Scientist: The target is the small subunit of nitrite reductase (NADH) from Mycobacteriales: MTVIDSHTSVPNDLSRDWTPACTLDALIPGRGVAVLLRGGTQAALFLLDDGRLFAVGNIDPYGRAAVMSRGLVGDRGGEPTVASPLLKQVFSLVDGRCLDDAEVSLGSFEVATVEGVVLVRGGST

The starting nanobody, numbered sequentially like the target, is: QLQLVESGGGLVQAGGSMRLSCAASRNILALEMGWHRQAPGKQRELVAKILIQLTDYADSVKGRFTISRDNTKNTVYLQMNSLKVEDTAVYYCAAVNLQLEQDYWGQGTQVTVSS

Structure prediction before any mutation:
């Protein structure tokens, strides 16, 4: 039985573009984890208190360090956010954009849950 | 950490069937699991792999072998039908944990197909 998260698309094809990150029960609401994707890209995967899952790039573009999984989760105008632990810039968890600088983005990754496993799809937008 | 124990190998006549089992010492749900084999004098080759419900097979076994899993038993199976002498090999269970960048291997089980 596939468990479907209402905030992520259900994958129709579990191809090599999807990386298993962890089981859902290993995630802590309000906190992120770093995920190594196939091909070497690092994502930051977040579970929110309301059950939604998001993944963005783990590299803070201002500090040039792989730290976004340790960022502070928040909300701005109903949009879920993460603030860099180093330089405090705020990014959307939905699409990775910096909320105060349109030229900067973390990128974002699709997330799905299948049979209790959280999967992250490569190919940032 | 993760230990893998194969069972179910042995002697079988060509055209017969056999089912291998691989019992894991911990949860395998988020791991890519697979079967490899090594015939005498040959390199080890992938036979089948499974991640969640996604399966893939070597061309030489497609249509004859089926990989499956039972998450309640942390066990992966290889059902081998229409066996050929060329399938004779030591079969190894393997698991890949991408996040830890670690591969795990079982001890192997001998499958011998007699004509």

Colleague: All structures here are predicted, and the binding outcomes are computed from them rather than measured.

Scientist: The binder's Glu101, in CDR3, rests against target Leu36. What would you expect from Glu101 to Phe?

Colleague: Expect much weaker binding. No reliable pose emerges, so the contacts can't explain why. A hydrophobic neighbour does not guarantee that a ring will fit.

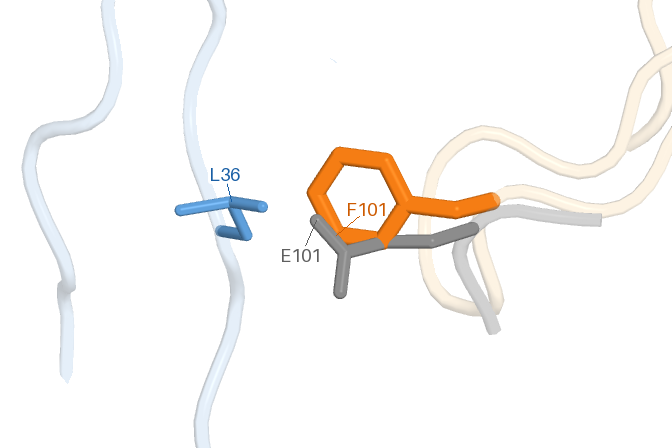
Binder Glu101 to Phe beside target Leu36, with the old side chain gray, the new one orange and target residues blue. Only one of the repeated predictions is pictured each time, with dashes for its possible hydrogen bonds; the text follows the consensus of the predictions, so the two can differ.

Scientist: Asp56, in CDR2, has no lasting target contact. Is Asp56 to Glu an upgrade or a downgrade?

Colleague: Neither; a predicted sideways move. Glu also finds no steady partner, which may explain the tolerance, though binder Leu98 loses target Thr19. The starting design remains our reference, the best so far.

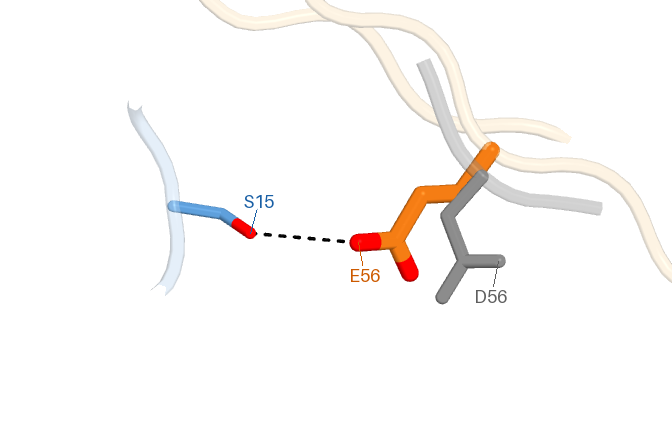
Binder Asp56 to Glu, with target Ser15.

Scientist: Leu29 in CDR1 touches target Val117, and Leu51 in CDR2 touches target Pro20. Would Leu29 to Ile with Leu51 to Tyr improve on the reference?

Colleague: No, a large predicted setback. The binder can't be placed with confidence. Either new shape might fit poorly, but their effects can't be separated.

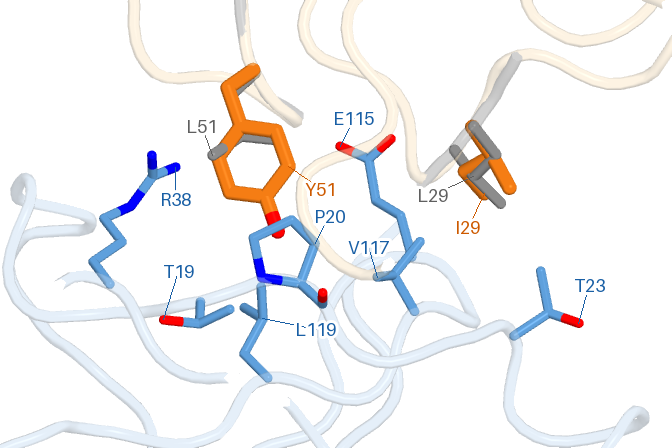
Binder Leu29 to Ile and Leu51 to Tyr, laid onto the reference pose, with target residues including Pro20 and Val117.

Scientist: Take Leu29 to Phe, beside target Val117, with Leu54 to Phe, where CDR2 meets target Leu14 and Ser15. Gain, loss, or wash?

Colleague: A predicted loss, with no dependable pose. The rings may be too bulky, though either could be responsible.

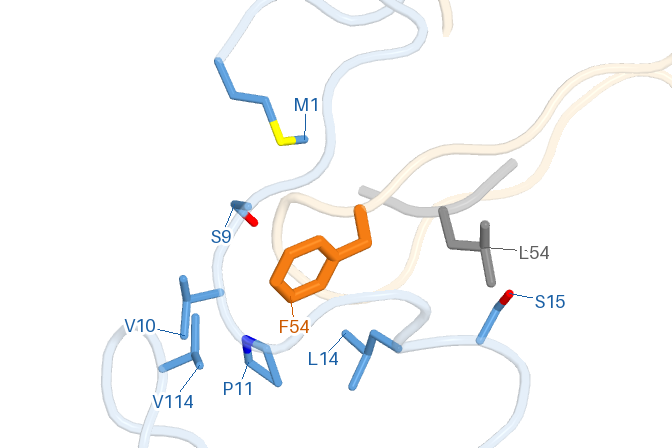
Binder Leu54 to Phe, with target residues including Leu14 and Ser15.

Scientist: Back at Glu101, against target Leu36, what would you expect from Glu101 to Ile?

Colleague: Expect weaker binding, likely. Its placement is uncertain. Since Ile and Phe both fall behind, this position may prefer a charged or flexible side chain.

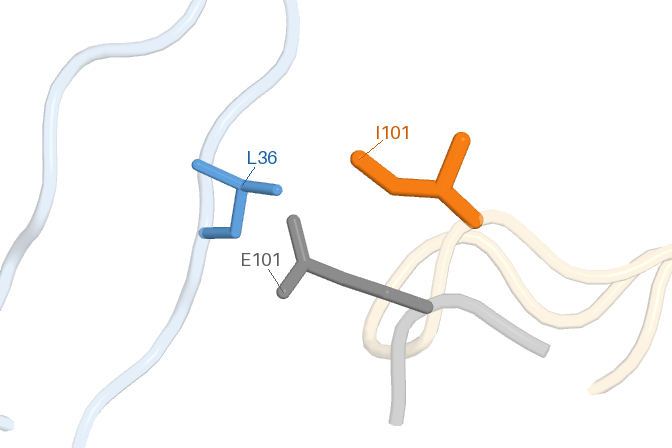
Binder Glu101 to Ile, with target Leu36.

Scientist: Gln99, in CDR3, hydrogen-bonds to the target backbone at Pro20 and Leu36 and touches Ala21 and Val35. Is Gln99 to Asp an upgrade or a downgrade?

Colleague: A steep predicted downgrade, without a trustworthy pose. Asp is shorter and lacks the amide that donates hydrogen bonds, so it probably can't engage those strands.

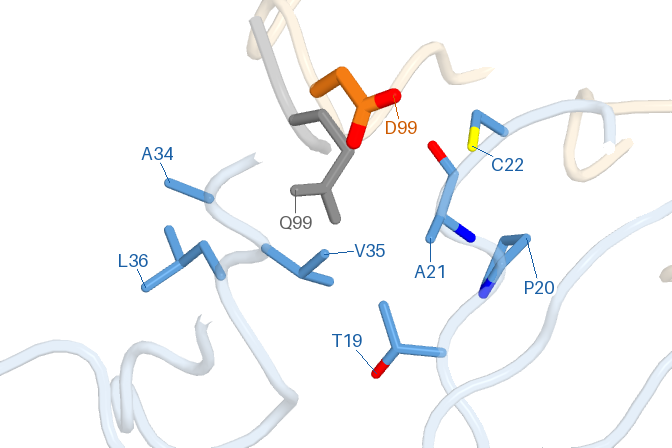
Binder Gln99 to Asp, with target residues including Pro20, Ala21, Val35 and Leu36.

Scientist: Ala30, in CDR1, only grazes target Pro20, Cys22 and Val117, while Thr55, in CDR2, has no steady partner. Would Ala30 to Leu with Thr55 to Leu beat the reference?

Colleague: Yes, a predicted improvement, and this candidate becomes the reference. Leu30 settles against target Cys22 and Val117, and Leu55 makes a backbone-to-backbone hydrogen bond with target Leu14. Binder Lys49 and Leu51 also reach Leu14, while Leu54 loses target Ser15 and Gln99 loses target Val35. Fuller hydrophobic contact plausibly helps, but this pair alone can't assign credit.

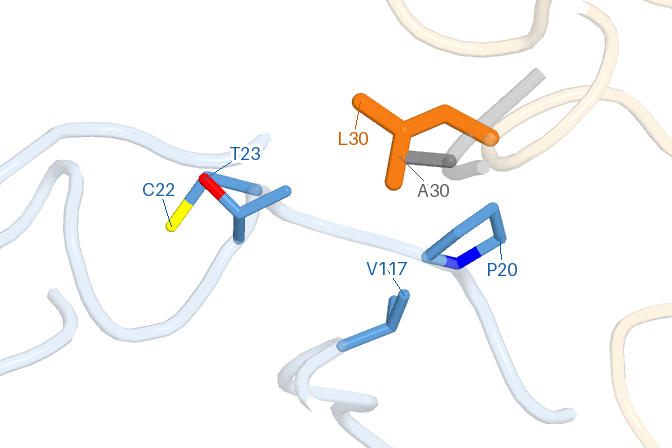
Binder Ala30 to Leu, with target Pro20, Cys22, Thr23 and Val117.

Scientist: Ile50, in CDR2, just brushes target Leu14. Quick check on Ile50 to Trp: gain, loss, or wash?

Colleague: A computed loss. No convincing pose appears, so I can only guess that the large ring disturbs the binder's loop.

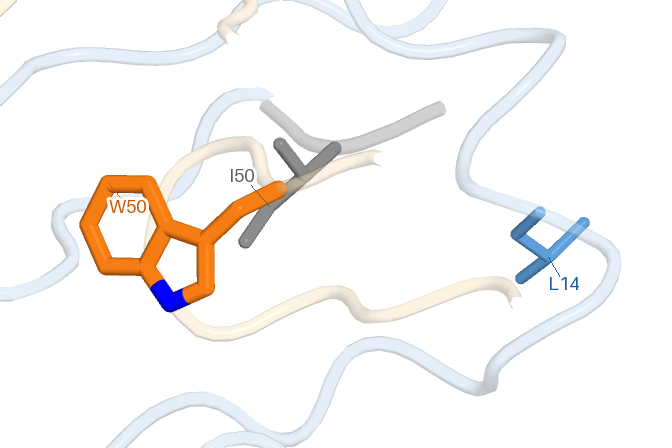
Binder Ile50 to Trp, with target Leu14.

Scientist: In CDR1, Leu30 covers target Cys22 and Val117, while Glu32 touches target Leu14 and forms a salt bridge with Arg38. What would you expect from Leu30 to Asp with Glu32 to Trp?

Colleague: Expect far weaker binding. The complex has no reliable arrangement. One mutation brings charge to a hydrophobic patch and the other removes a salt-bridge partner, so either could be costly.

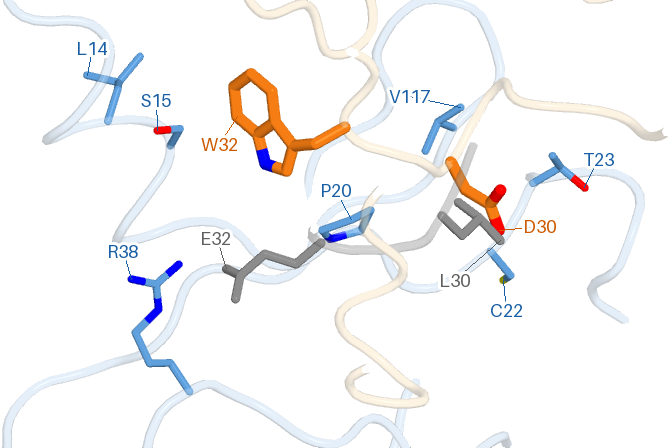
Binder Leu30 to Asp and Glu32 to Trp, with target residues including Leu14, Cys22, Arg38 and Val117.

Scientist: Leu98, in CDR3, lies against target Thr19, Pro20 and Arg38. Is Leu98 to Phe an upgrade or a downgrade?

Colleague: A large predicted upgrade, and the new reference. Phe meets the same residues, and its flat ring probably covers the proline and arginine better. The gain comes even though binder Leu55 loses its backbone bond and binder Lys49 now sits near target Arg38, another positive charge.

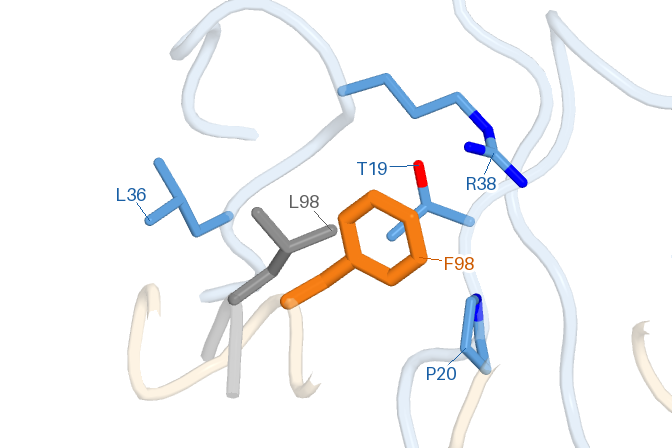
Binder Leu98 to Phe, with target Thr19, Pro20, Leu36 and Arg38.

Scientist: Ile52, in CDR2, contacts target Val114, Glu115 and Val117. Would swapping the reference for the Ile52 to Val candidate improve things?

Colleague: Yes, a predicted improvement, so it carries forward. Val keeps those contacts, and binder Asp56 gains a salt bridge with target Arg16. The smaller side chain may let the loop settle more comfortably.

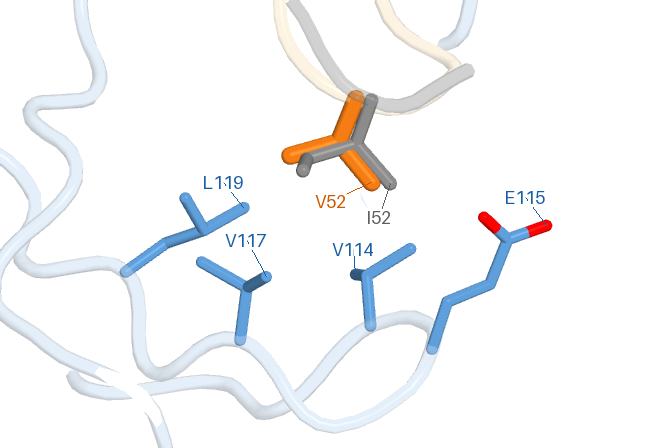
Binder Ile52 to Val, with target Val114, Glu115, Val117 and Leu119.

Scientist: Phe98 sits over target Thr19, Pro20 and Arg38. Reverting Phe98 to Leu in this background: gain, loss, or wash?

Colleague: A predicted loss, so Phe stays. Leu retains target Thr19 and Arg38 but misses Pro20. Binder Leu54 also loses target Ser15, and the Asp56 salt bridge goes. The ring seems to help seat the wider interface.

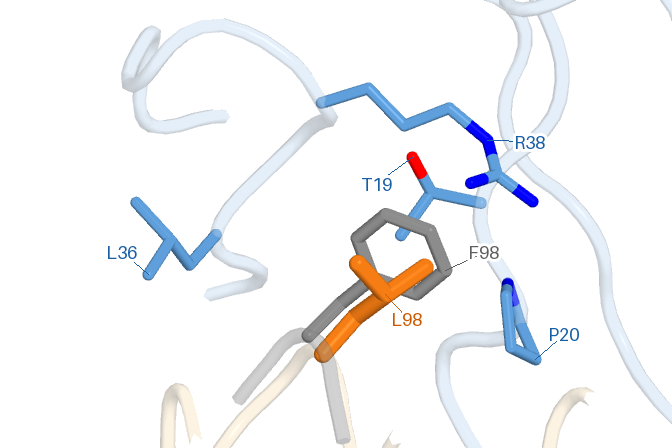
Binder Phe98 to Leu, with target Thr19, Pro20, Leu36 and Arg38.

Scientist: Binder Leu30 meets target Cys22 and Val117, and Asp56 pairs with target Arg16. What would you expect from Leu30 to Tyr with Asp56 to Gln?

Colleague: Expect much weaker binding. Tyr keeps target Val117 but loses Cys22, and Gln trades the salt bridge for contact with target Leu14. Elsewhere the binder gains contacts with target Leu14 and Ala21 and loses one with Ser15. A poorly fitting ring, the missing charge or both may outweigh those additions.

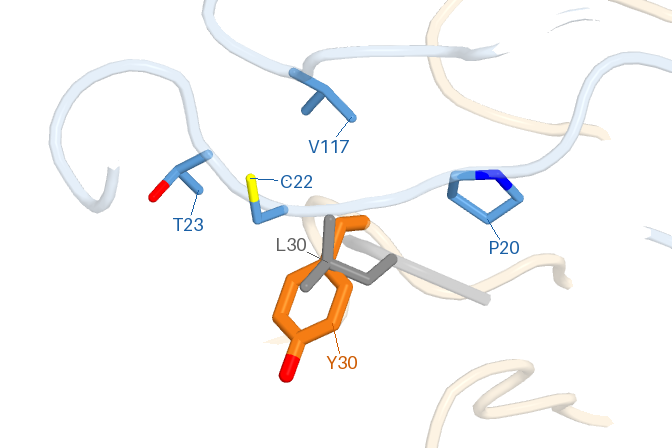
Binder Leu30 to Tyr, with target Pro20, Cys22, Thr23 and Val117.

Scientist: In the current reference, the backbone of Leu55 hydrogen-bonds to the target backbone at Asn12 and Leu14. Is Leu55 to Thr an upgrade or a downgrade?

Colleague: Neither; predicted binding is about level, and Leu stays. Thr only skims target Asp13, while binder Leu51 picks up target Trp18. Those backbone bonds appear dispensable, which suggests that Leu30 supplied most of the earlier paired gain.

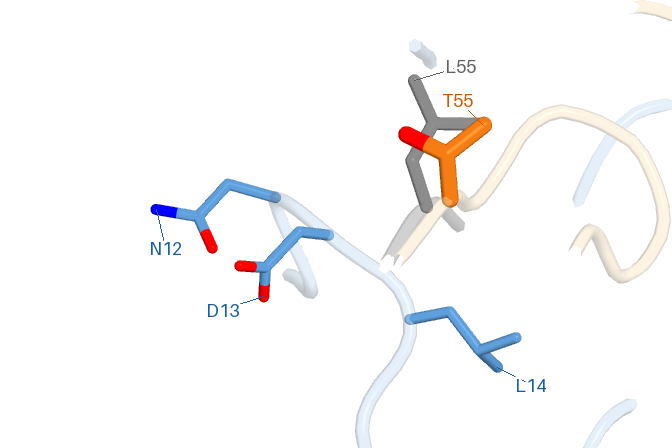
Binder Leu55 to Thr, with target Asn12, Asp13 and Leu14.

Scientist: In CDR2, Lys49 lies near target Arg38, and Gln53 leans on target Val114. Would Lys49 to Ser with Gln53 to Ser improve on the reference?

Colleague: Yes, a predicted improvement, and both are kept. Ser49 hydrogen-bonds to target Ser15, Ser53 lightly touches target Val114 and Glu115, and Leu51 gains target Trp18. Relief of charge repulsion is a plausible reason, though neither mutation appears alone.

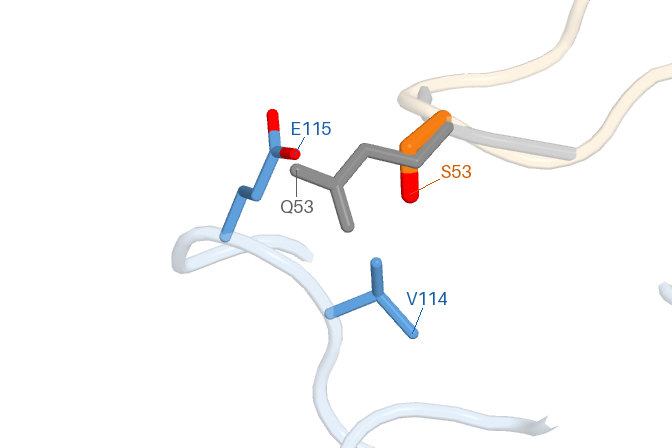
Binder Gln53 to Ser, with target Val114 and Glu115.

Scientist: Gln99 still bonds to the target backbone at Pro20 and Leu36, and lies against Val35 and Leu36. Gln99 to Met: gain, loss, or wash?

Colleague: A heavy predicted loss. Met holds no persistent contact, and binder Ser49 loses its bond to target Ser15. Met is close to Gln in size, so the missing amide is the likely cause.

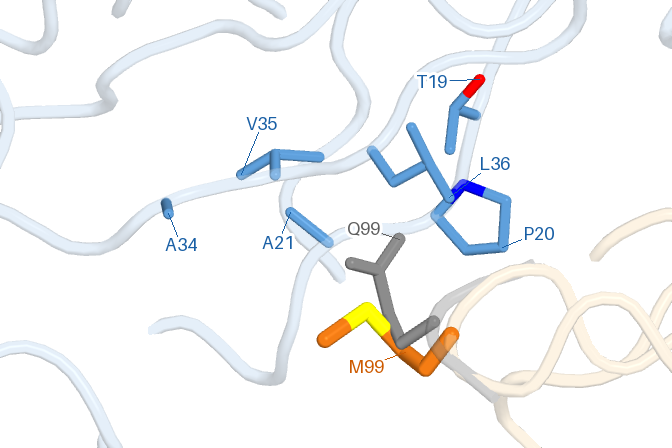
Binder Gln99 to Met, with target residues including Pro20, Val35 and Leu36.

Scientist: Starting from those same Gln99 contacts, what would you expect from Gln99 to Phe?

Colleague: Expect far weaker binding. Phe merely grazes target Pro20 and Ala21. Like Asp and Met, it lacks a side-chain hydrogen-bond donor, which is probably what this site needs.

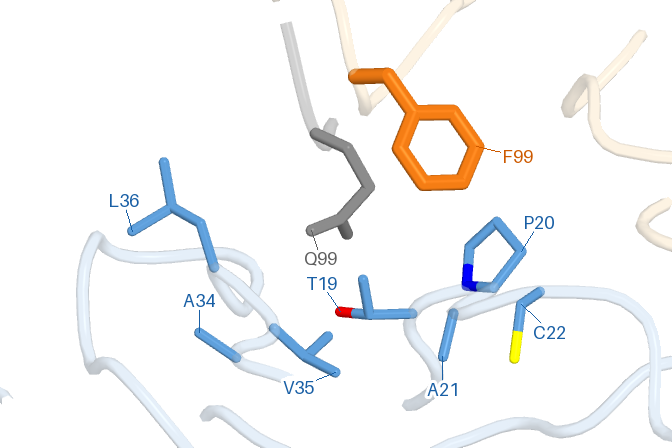
Binder Gln99 to Phe, with target residues including Pro20, Ala21 and Leu36.

Scientist: Which candidate ranks highest overall?

Colleague: The one carrying Ala30 to Leu, Lys49 to Ser, Ile52 to Val, Gln53 to Ser, Thr55 to Leu and Leu98 to Phe. Its interface is confidently modelled, and its predicted binding is far better than the starting design's.

Its sequence is: QLQLVESGGGLVQAGGSMRLSCAASRNILLLEMGWHRQAPGKQRELVASILVSLLDYADSVKGRFTISRDNTKNTVYLQMNSLKVEDTAVYYCAAVNFQLEQDYWGQGTQVTVSS

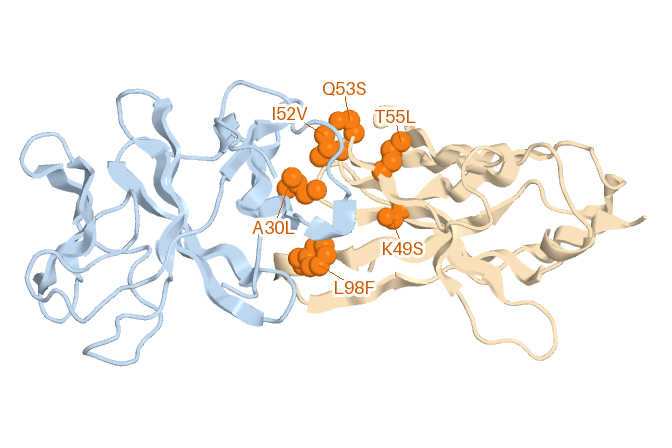
The whole final complex, with the target pale blue, the binder pale orange and side chains that differ from the start as orange spheres.

Scientist: So what does this target want from a binder?

Colleague: The predictions favor hydrophobic cover over its strands, held by well-placed polar groups. The clearest preferences in the binder are Gln99 for bonding to the target backbone, Phe98 over target Thr19, Pro20 and Arg38, and a compact Val52 against target Val114, Glu115 and Val117. Glu101 also fares better than either hydrophobic replacement.

Paired mutations give more tentative support to leucines at binder positions 29, 30, 51 and 54, acidic Glu32 and Asp56 opposite target Arg38 and Arg16, and small serines at 49 and 53. Binder position 55 accepts Leu or Thr.

The predictions argue against losing the binder's amide at 99 or placing Trp at 50. Less certainly, they disfavor rings in place of those four leucines, a charge at 30 and a positive side chain near target Arg38.